# Side-chain swaps in a minibinder against BamE

The target is outer membrane protein assembly factor BamE from Bacteroidota.

Target sequence: MRFKLFLGLLGVLLLQACETAPKLDNFDSEAWKADRRACQGQREMLVASLYKQRERLKGLNQGQIQLLLGKPDKQRLYERNQKFYYYYLKQGDHCQEAPAEKKMEAEKMLQIRISAVDMAVELSFPKEYNK

Starting binder sequence: SLKEIIKIIAIIIYRIAKRELRRLERYRRRKYRKVEQGEEVEDDNDLYVYPRRKLLKRIIAASLIILIILELE

A model of the two together, with the target as the first chain:
């Protein structure tokens, strides 16, 4: 009896298993995440690899996206329980202590649409990366 | 008995987790209502909402599994 209760409790603890994200080829996820807001220039060196593998990000949930790319630099809520994650790709005015420009530069950022079921369904890169 | 104590604790955890999940869903609905009204909503707290919702759903499932196992015994 108590043996089965102990196994049941142990089984419940195993249900708390961590989320895992796929590893991308030639993409240093830790360097990407450490380069917060792209202010150290590391993301510029990694974006080509990310763009080549962009289709592998579709279908990942928002937790898996954060495991790969970290906390989004900006997040905007969108209609029908959707949202956008935005990641800076290059250094810019946003890296200054008191940025002169406050409006969002979505056209210069990686945009990921998160569906109402918390899955990445669309990735938009700036046109300069469409090669 | 120990079995009954564990059952009571699981019920309490279930009820607390479910109540908290409902509070998070109400918070989320209020934010999205603003989007439906045409507002641009930037909400950094939403990053916090997703992992908490996920955790609470797992806690609810785990507590239900415990209660089912105890009833089979």
């Amino acid at each position: 009896m108590r043996f089965k209760l102990f196994l049941g409790l142990l089984g419940v603890l195993l249900l708390q298993a961590c989320e895992t994200a796929p590893k991308l080829d030639n993409f240093d996820s830790e360097a990407w995440k450490a380069d917060r807001r792209a202010c150290q220039g590391q993301r510029e060196m990694l974006v080509a690899s990310l763009y080549k593998q962009r289709e592998r990000l579709k279908g990942l949930n928002q937790g898996q996206i954060q495991l790969l790319l970290g906390k989004p630099d900006k997040q905007r809520l969108y209609e029908r329980n959707q949202k956008f994650y935005y990641y800076y790709l290059k250094q810019g005015d946003h890296c200054q202590e008191a940025p002169a420009e406050k409006k969002m530069e979505a056209e210069k950022m990686l945009q990921i649409r998160i569906s109402a079921v918390d899955m990445a369904v669309e990735l938009s890169f700036p046109k300069e990366y469409n090669k | 008995s120990l079995k009954e104590i564990i059952k009571i604790i699981a019920i309490i955890i279930y009820r607390i987790a479910k109540r908290e999940l409902r509070r998070l869903e109400r918070y989320r609905r209020r934010k999205y209502r603003k989007v439906e009204q045409g507002e641009e909503v930037e909400d950094d707290n939403d990053l916090y909402v997703y992992p908490r919702r996920k955790l609470l759903k797992r806690i609810i499932a785990a507590s239900l599994i415990i209660l089912i196992i105890l009833e089979l015994e």

All structures and binding outcomes described here are computational predictions, and none has been measured.

## Trial 1: V35M + E40K

Binder V35, in the first helix, rests against target L77 and Y78, while loop residue E40 forms a salt bridge with target R76. When both swaps are introduced, the predicted complex is far weaker. No reliable pose emerges; lysine may repel R76, but the two effects cannot be separated.

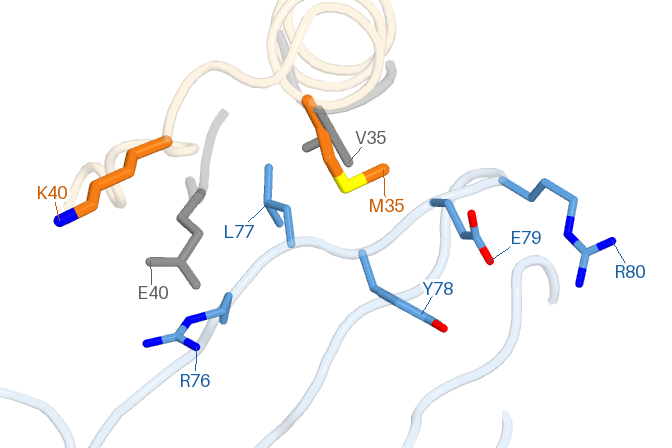
V35M + E40K overlaid on the earlier pose near target R76, L77 and Y78, with old side chains gray, new ones orange and target residues blue. Throughout, dashed lines are the polar contacts of just the one model drawn; only those that persist from model to model count as bonds in the text.

## Trial 2: L47Y

Binder L47, in the second helix, contacts target K71, P72, Q75 and Y85. The computed call on L47Y is better, and this design becomes the incumbent. Tyrosine lies against target Q66, K71 and P72, suggesting that a broad ring with a polar tip suits this partly polar patch. Binder D43 also gains backbone pairing with target Q75.

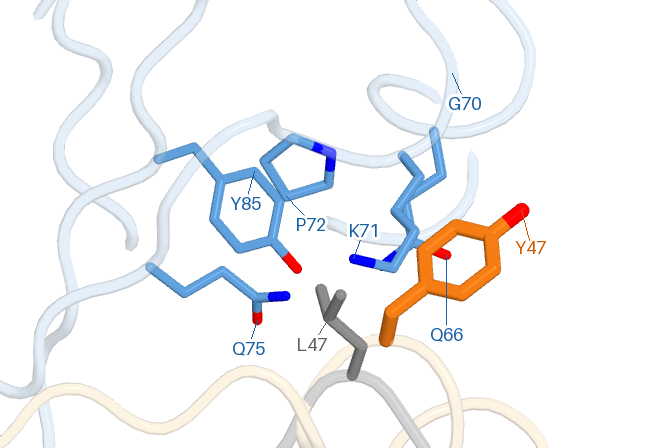
L47Y beside target Q66, K71 and P72.

## Trial 3: R58K

Binder R58, in the second helix, hydrogen-bonds to the backbone of target A17. As a result of R58K, predicted affinity holds, and the incumbent stays. Lysine keeps both the bond and the positive charge, which probably makes it an adequate substitute.

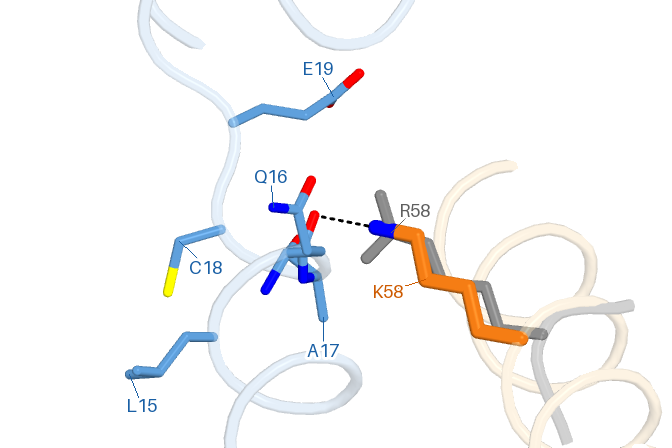
R58K near target Q16 and A17.

## Trial 4: D44E + A62E

Binder loop residue D44 grazes target Q75, and A62, in the second helix, grazes target V12. With these swaps, modelled binding is up, and both are kept. E44 makes a backbone hydrogen bond to Q75, binder Y47 gains such bonds to target Q66 and Q75, and E62 finds no lasting partner. The contacts point toward D44E, though neither swap is tested alone.

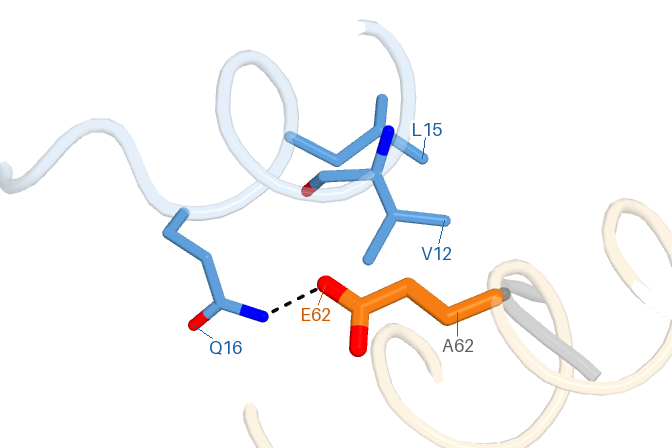
A62E near target V12, L15 and Q16.

## Trial 5: D46S + R58K

In the binder's second helix, D46 touches target L77 and forms a salt bridge with K83, while R58 now only brushes target L15 to A17. When the pair is introduced, the predicted complex is weaker. S46 hydrogen-bonds to target Q75 and K83, and K58 to L15 and Q16. Since R58K was neutral earlier, the lost salt bridge is the likelier cause.

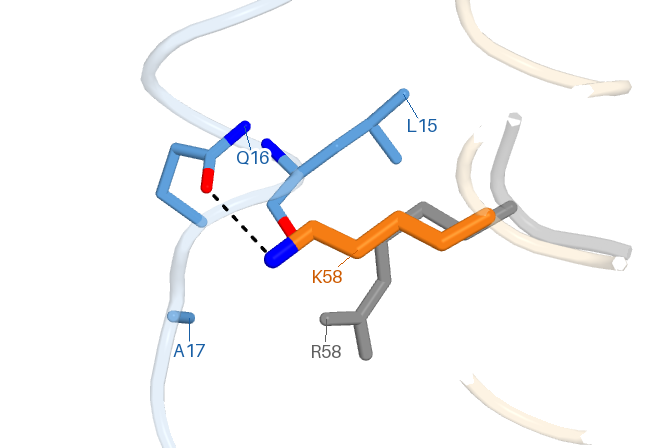
R58K beside target L15, Q16 and A17.

## Trial 6: E36Y + Y47H

Binder E36, in the first helix, hydrogen-bonds to the backbone of target R80, and Y47 engages target Q66, K71, P72 and Q75. The computed call is far worse. The variant cannot be placed with confidence. Histidine may offer too little hydrophobic surface compared with tyrosine or leucine, although E36Y could also be responsible.

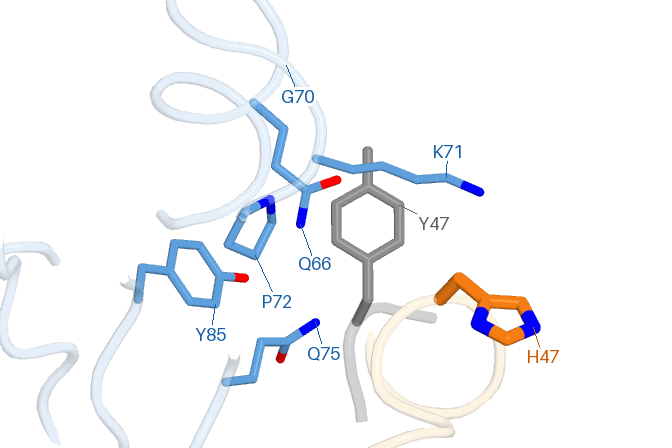
Y47H among target Q66, K71, P72 and Q75.

## Trial 7: D43T + I69K

D43, on the binder's strand, leans on target L77; I69, late in the second helix, has no stable contact. As a result of these swaps, predicted affinity decreases. T43 pairs with the backbone of target Q75 and K69 reaches target F6, but binder E44 loses its hydrogen bond and D46 its salt bridge. Those losses plausibly outweigh the gains.

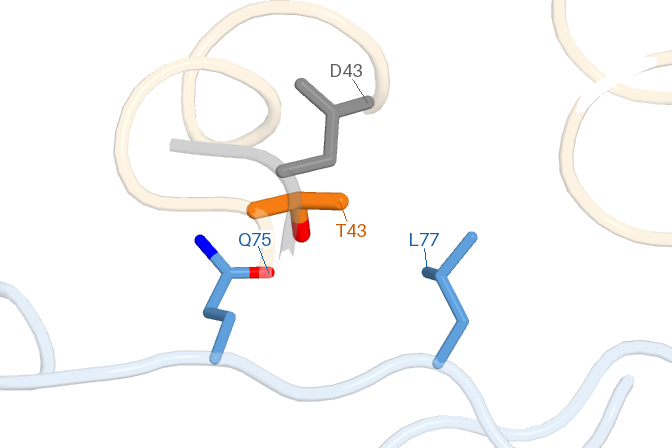
D43T beside target Q75 and L77.

## Trial 8: R58Q + I69F

Binder R58 skims target L15 to A17, and I69 has no regular partner. These swaps leave modelled binding flat, so neither is kept. Q58 hydrogen-bonds to the backbone of target L15, and F69 meets target L7 and G8. Extra contacts with this N-terminal stretch appear to be worth little.

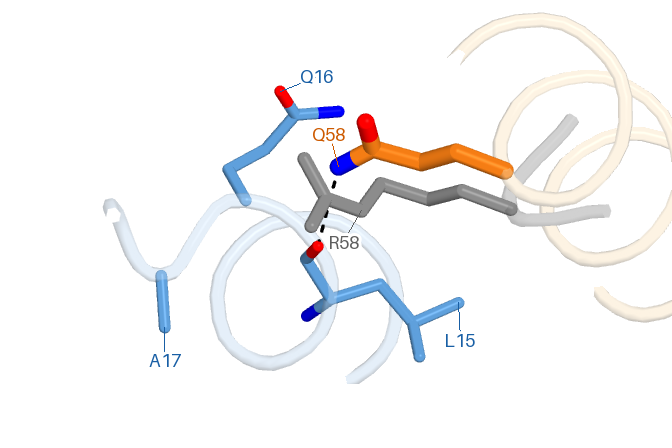
R58Q near target L15, Q16 and A17.

## Trial 9: Y32L + E42D

Binder Y32, in the first helix, nestles against target L77, N81 and Q82 and hydrogen-bonds to the Q82 backbone. Strand residue E42 scarcely reaches target Q75 and R76. When both are swapped, the predicted complex is far weaker. No dependable pose remains. Losing tyrosine's ring and hydroxyl could explain this, but so could shortening E42.

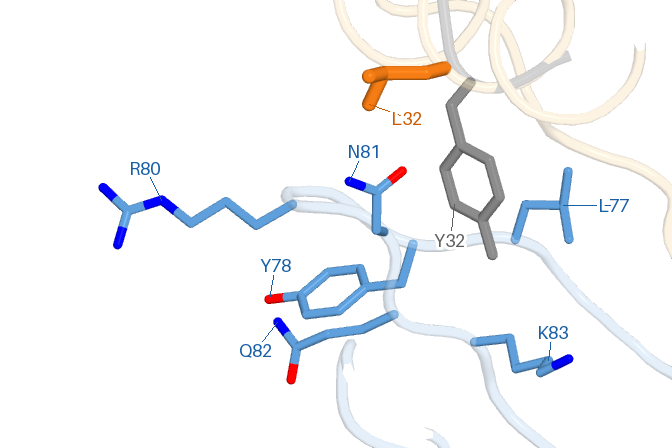
Y32L overlaid on the earlier pose near target L77, N81 and Q82.

## Trial 10: E36S + Y47L

Binder E36 bonds to the backbone of target R80, while Y47 covers target Q66, K71 and P72. The computed call is worse. Serine makes no persistent contact, and leucine touches target K71, P72 and Y85 but misses Q66. This agrees with the preference for tyrosine in trial 2, though E36S may contribute.

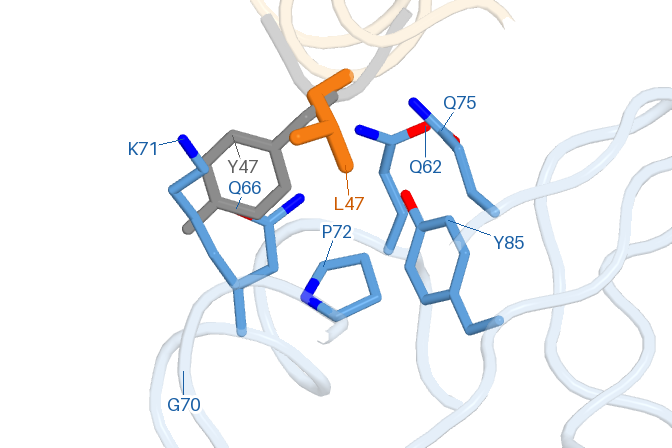
Y47L among target Q66, K71, P72 and Y85.

## Trial 11: Y50K + R58S

Binder Y50, in the second helix, hydrogen-bonds to target E19 and N61 and lies against Q62, G63 and D118; R58 lightly touches target L15 to A17. With these swaps, predicted affinity decreases sharply. No credible pose is found. Position 58 has tolerated other changes, so removal of the ring at 50 is the stronger suspect.

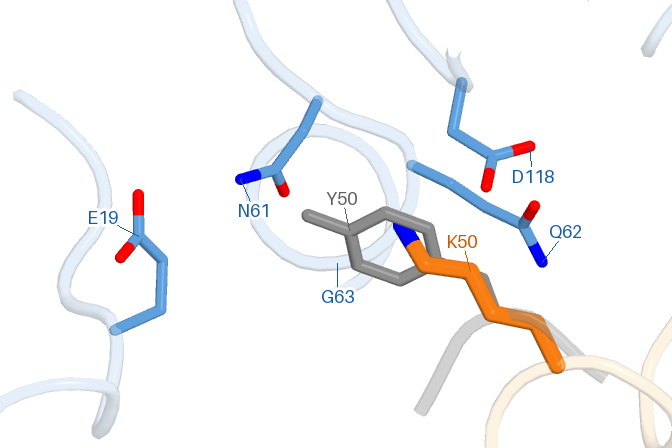
Y50K near target E19, N61, Q62 and D118.

## Trial 12: D43E + L70M

Binder D43 contacts target L77, whereas L70, late in the second helix, has no steady partner. Modelled binding is down against the incumbent. E43 pairs with the backbone of target Q75, and M70 stays unengaged. Binder E44, D46 and Y47 each lose an interaction, suggesting, as in trial 7, that replacing D43 unsettles its neighbours.

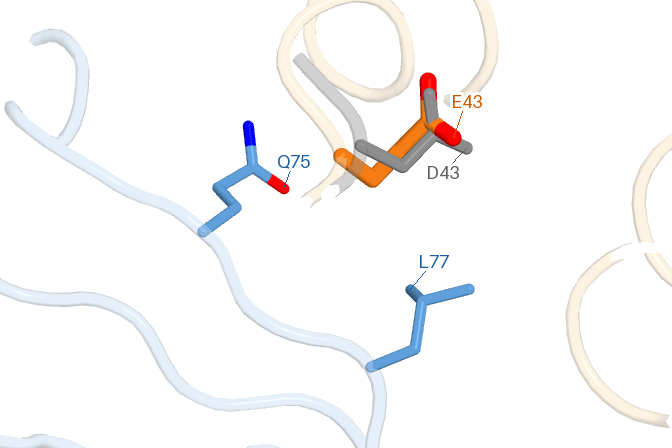
D43E beside target Q75 and L77.

## Trial 13: E42I

Binder E42 makes only glancing contact with target Q75 and R76. When E42I is introduced, the predicted complex is far weaker. No trustworthy pose results, and the incumbent's sparse contacts here do not explain why. E42 forms a salt bridge with R76 in the starting design, so its charge may matter.

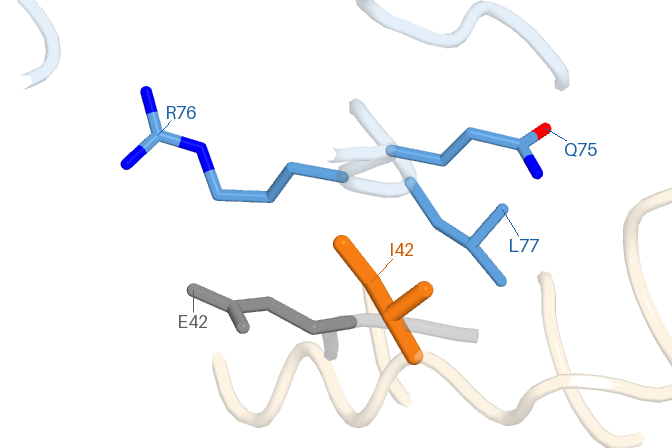
E42I overlaid on the earlier pose near target Q75, R76 and L77.

## Trial 14: V41Y + K54E

V41, on the binder's strand, pairs backbone to backbone with target L77, and K54, in the second helix, forms a salt bridge with target E19. The computed call is far worse. Y41 preserves the pairing, but E54 sits near the like charge of target D118, and binder E44 and Y47 lose backbone hydrogen bonds. Charge reversal is a plausible cause, with tyrosine's bulk not excluded.

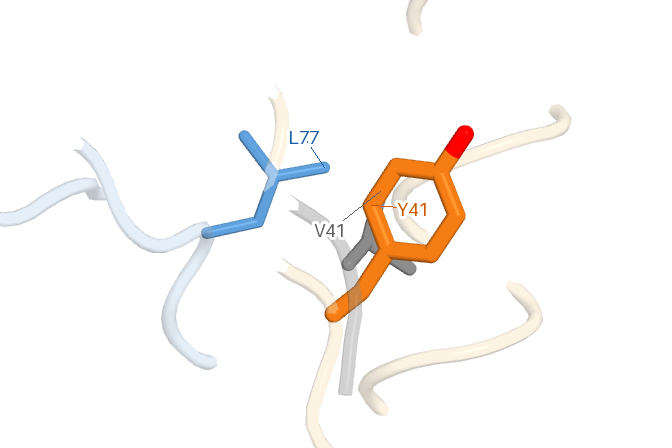
V41Y beside target L77.

## Trial 15: Y48L + L70T

In the binder's second helix, Y48 rests on target K71, and L70 lacks a lasting contact. As a result of these swaps, predicted affinity increases, and both enter the incumbent. Neither new residue steadily touches BamE, but binder D43 and D46 gain backbone hydrogen bonds to target Q75, and D46 also bonds to target Y85. The benefit seems indirect and cannot be assigned to either swap.

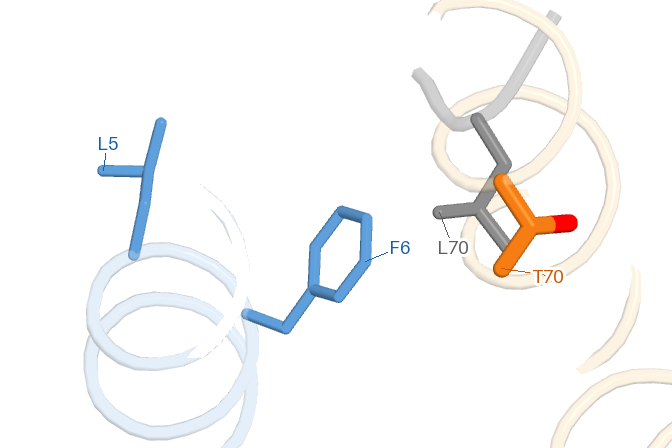
L70T near target L5 and F6.

## Trial 16: Y50F

Binder Y50 now lies against target N61, Q62, G63 and D118. With Y50F, modelled binding is down. Phenylalanine retains these contacts except that with G63. Only the hydroxyl is removed, so it probably helps the ring fit this polar patch.

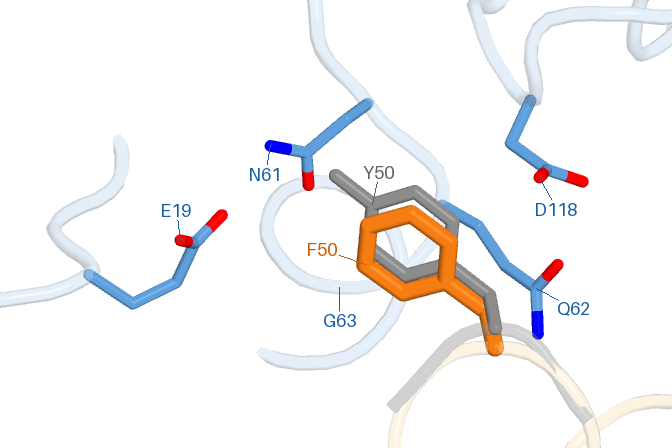
Y50F among target N61, Q62, G63 and D118.

## Trial 17: V41H + E42M

Binder V41 pairs with and presses against target L77, while E42 now touches target M104. When both are swapped, the predicted complex is far weaker. It has no convincing pose. Losing the glutamate echoes trial 13, though polar histidine may also suit L77 poorly.

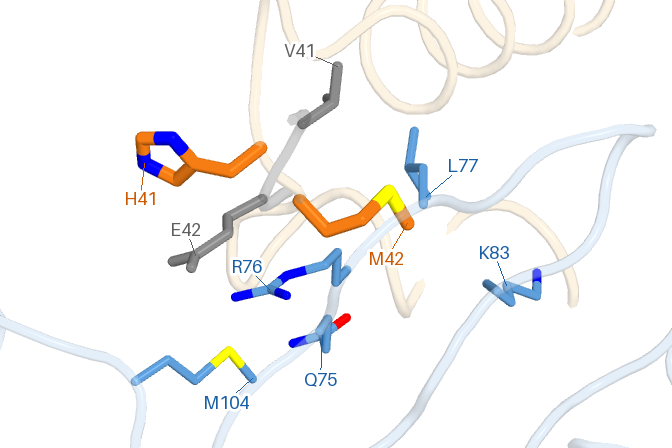
V41H + E42M overlaid on the earlier pose near target R76, L77 and M104.

## Trial 18: D46I

Binder D46 forms a salt bridge with target K83, hydrogen-bonds to Q75 and Y85, and touches L77. The computed call on D46I is far worse. Isoleucine sits against target Q75 and L77 but makes none of the polar links, so hydrophobic contact apparently cannot replace the carboxylate.

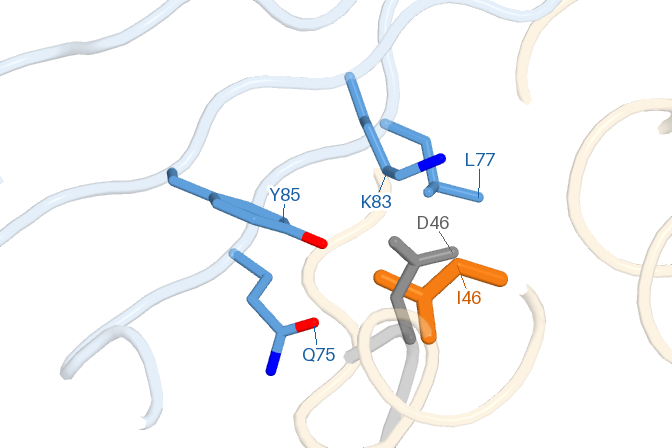
D46I among target Q75, L77, K83 and Y85.

## What BamE wants from a binder

The best design comes from trial 15 and carries D44E + L47Y + Y48L + A62E + L70T. It is predicted to bind far better than the start, with a confidently modelled interface.

Final binder sequence: SLKEIIKIIAIIIYRIAKRELRRLERYRRRKYRKVEQGEEVEDENDYLVYPRRKLLKRIIAESLIILIITELE

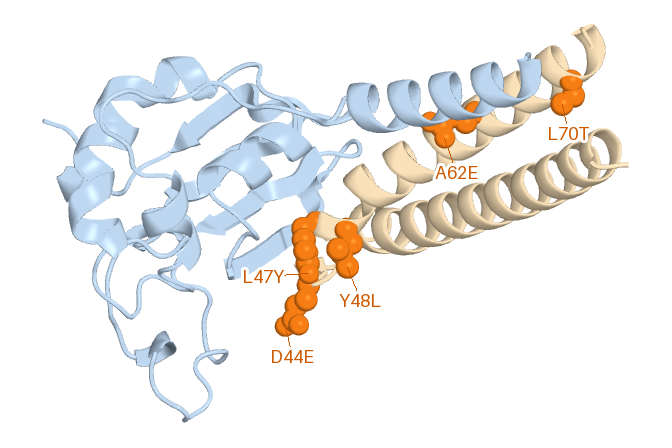
The final complex, with BamE pale blue, the binder pale orange and side chains that differ from the start as orange spheres.

The predictions favor a binder strand that pairs through V41 and D43 with the backbone of target L77 and Q75, followed by a helix bearing acidic and aromatic side chains. Single swaps give the firmest evidence: aspartate at binder position 46 facing target K83, tyrosine at 47 against target Q66, K71 and P72, tyrosine at 50 against target N61 to G63, and glutamate at 42. Paired swaps suggest, less surely, keeping binder Y32 aromatic, V35 and V41 small and hydrophobic, E40 and E44 acidic, D43 unchanged, and K54 positive opposite target E19.

The predictions disfavor hydrophobic replacements for binder E42 or D46, removal of the Y50 hydroxyl and, probably, charge reversals at salt bridges. Binder position 58 appears permissive, and added contacts with the target's N-terminal stretch bring no evident gain in predicted binding.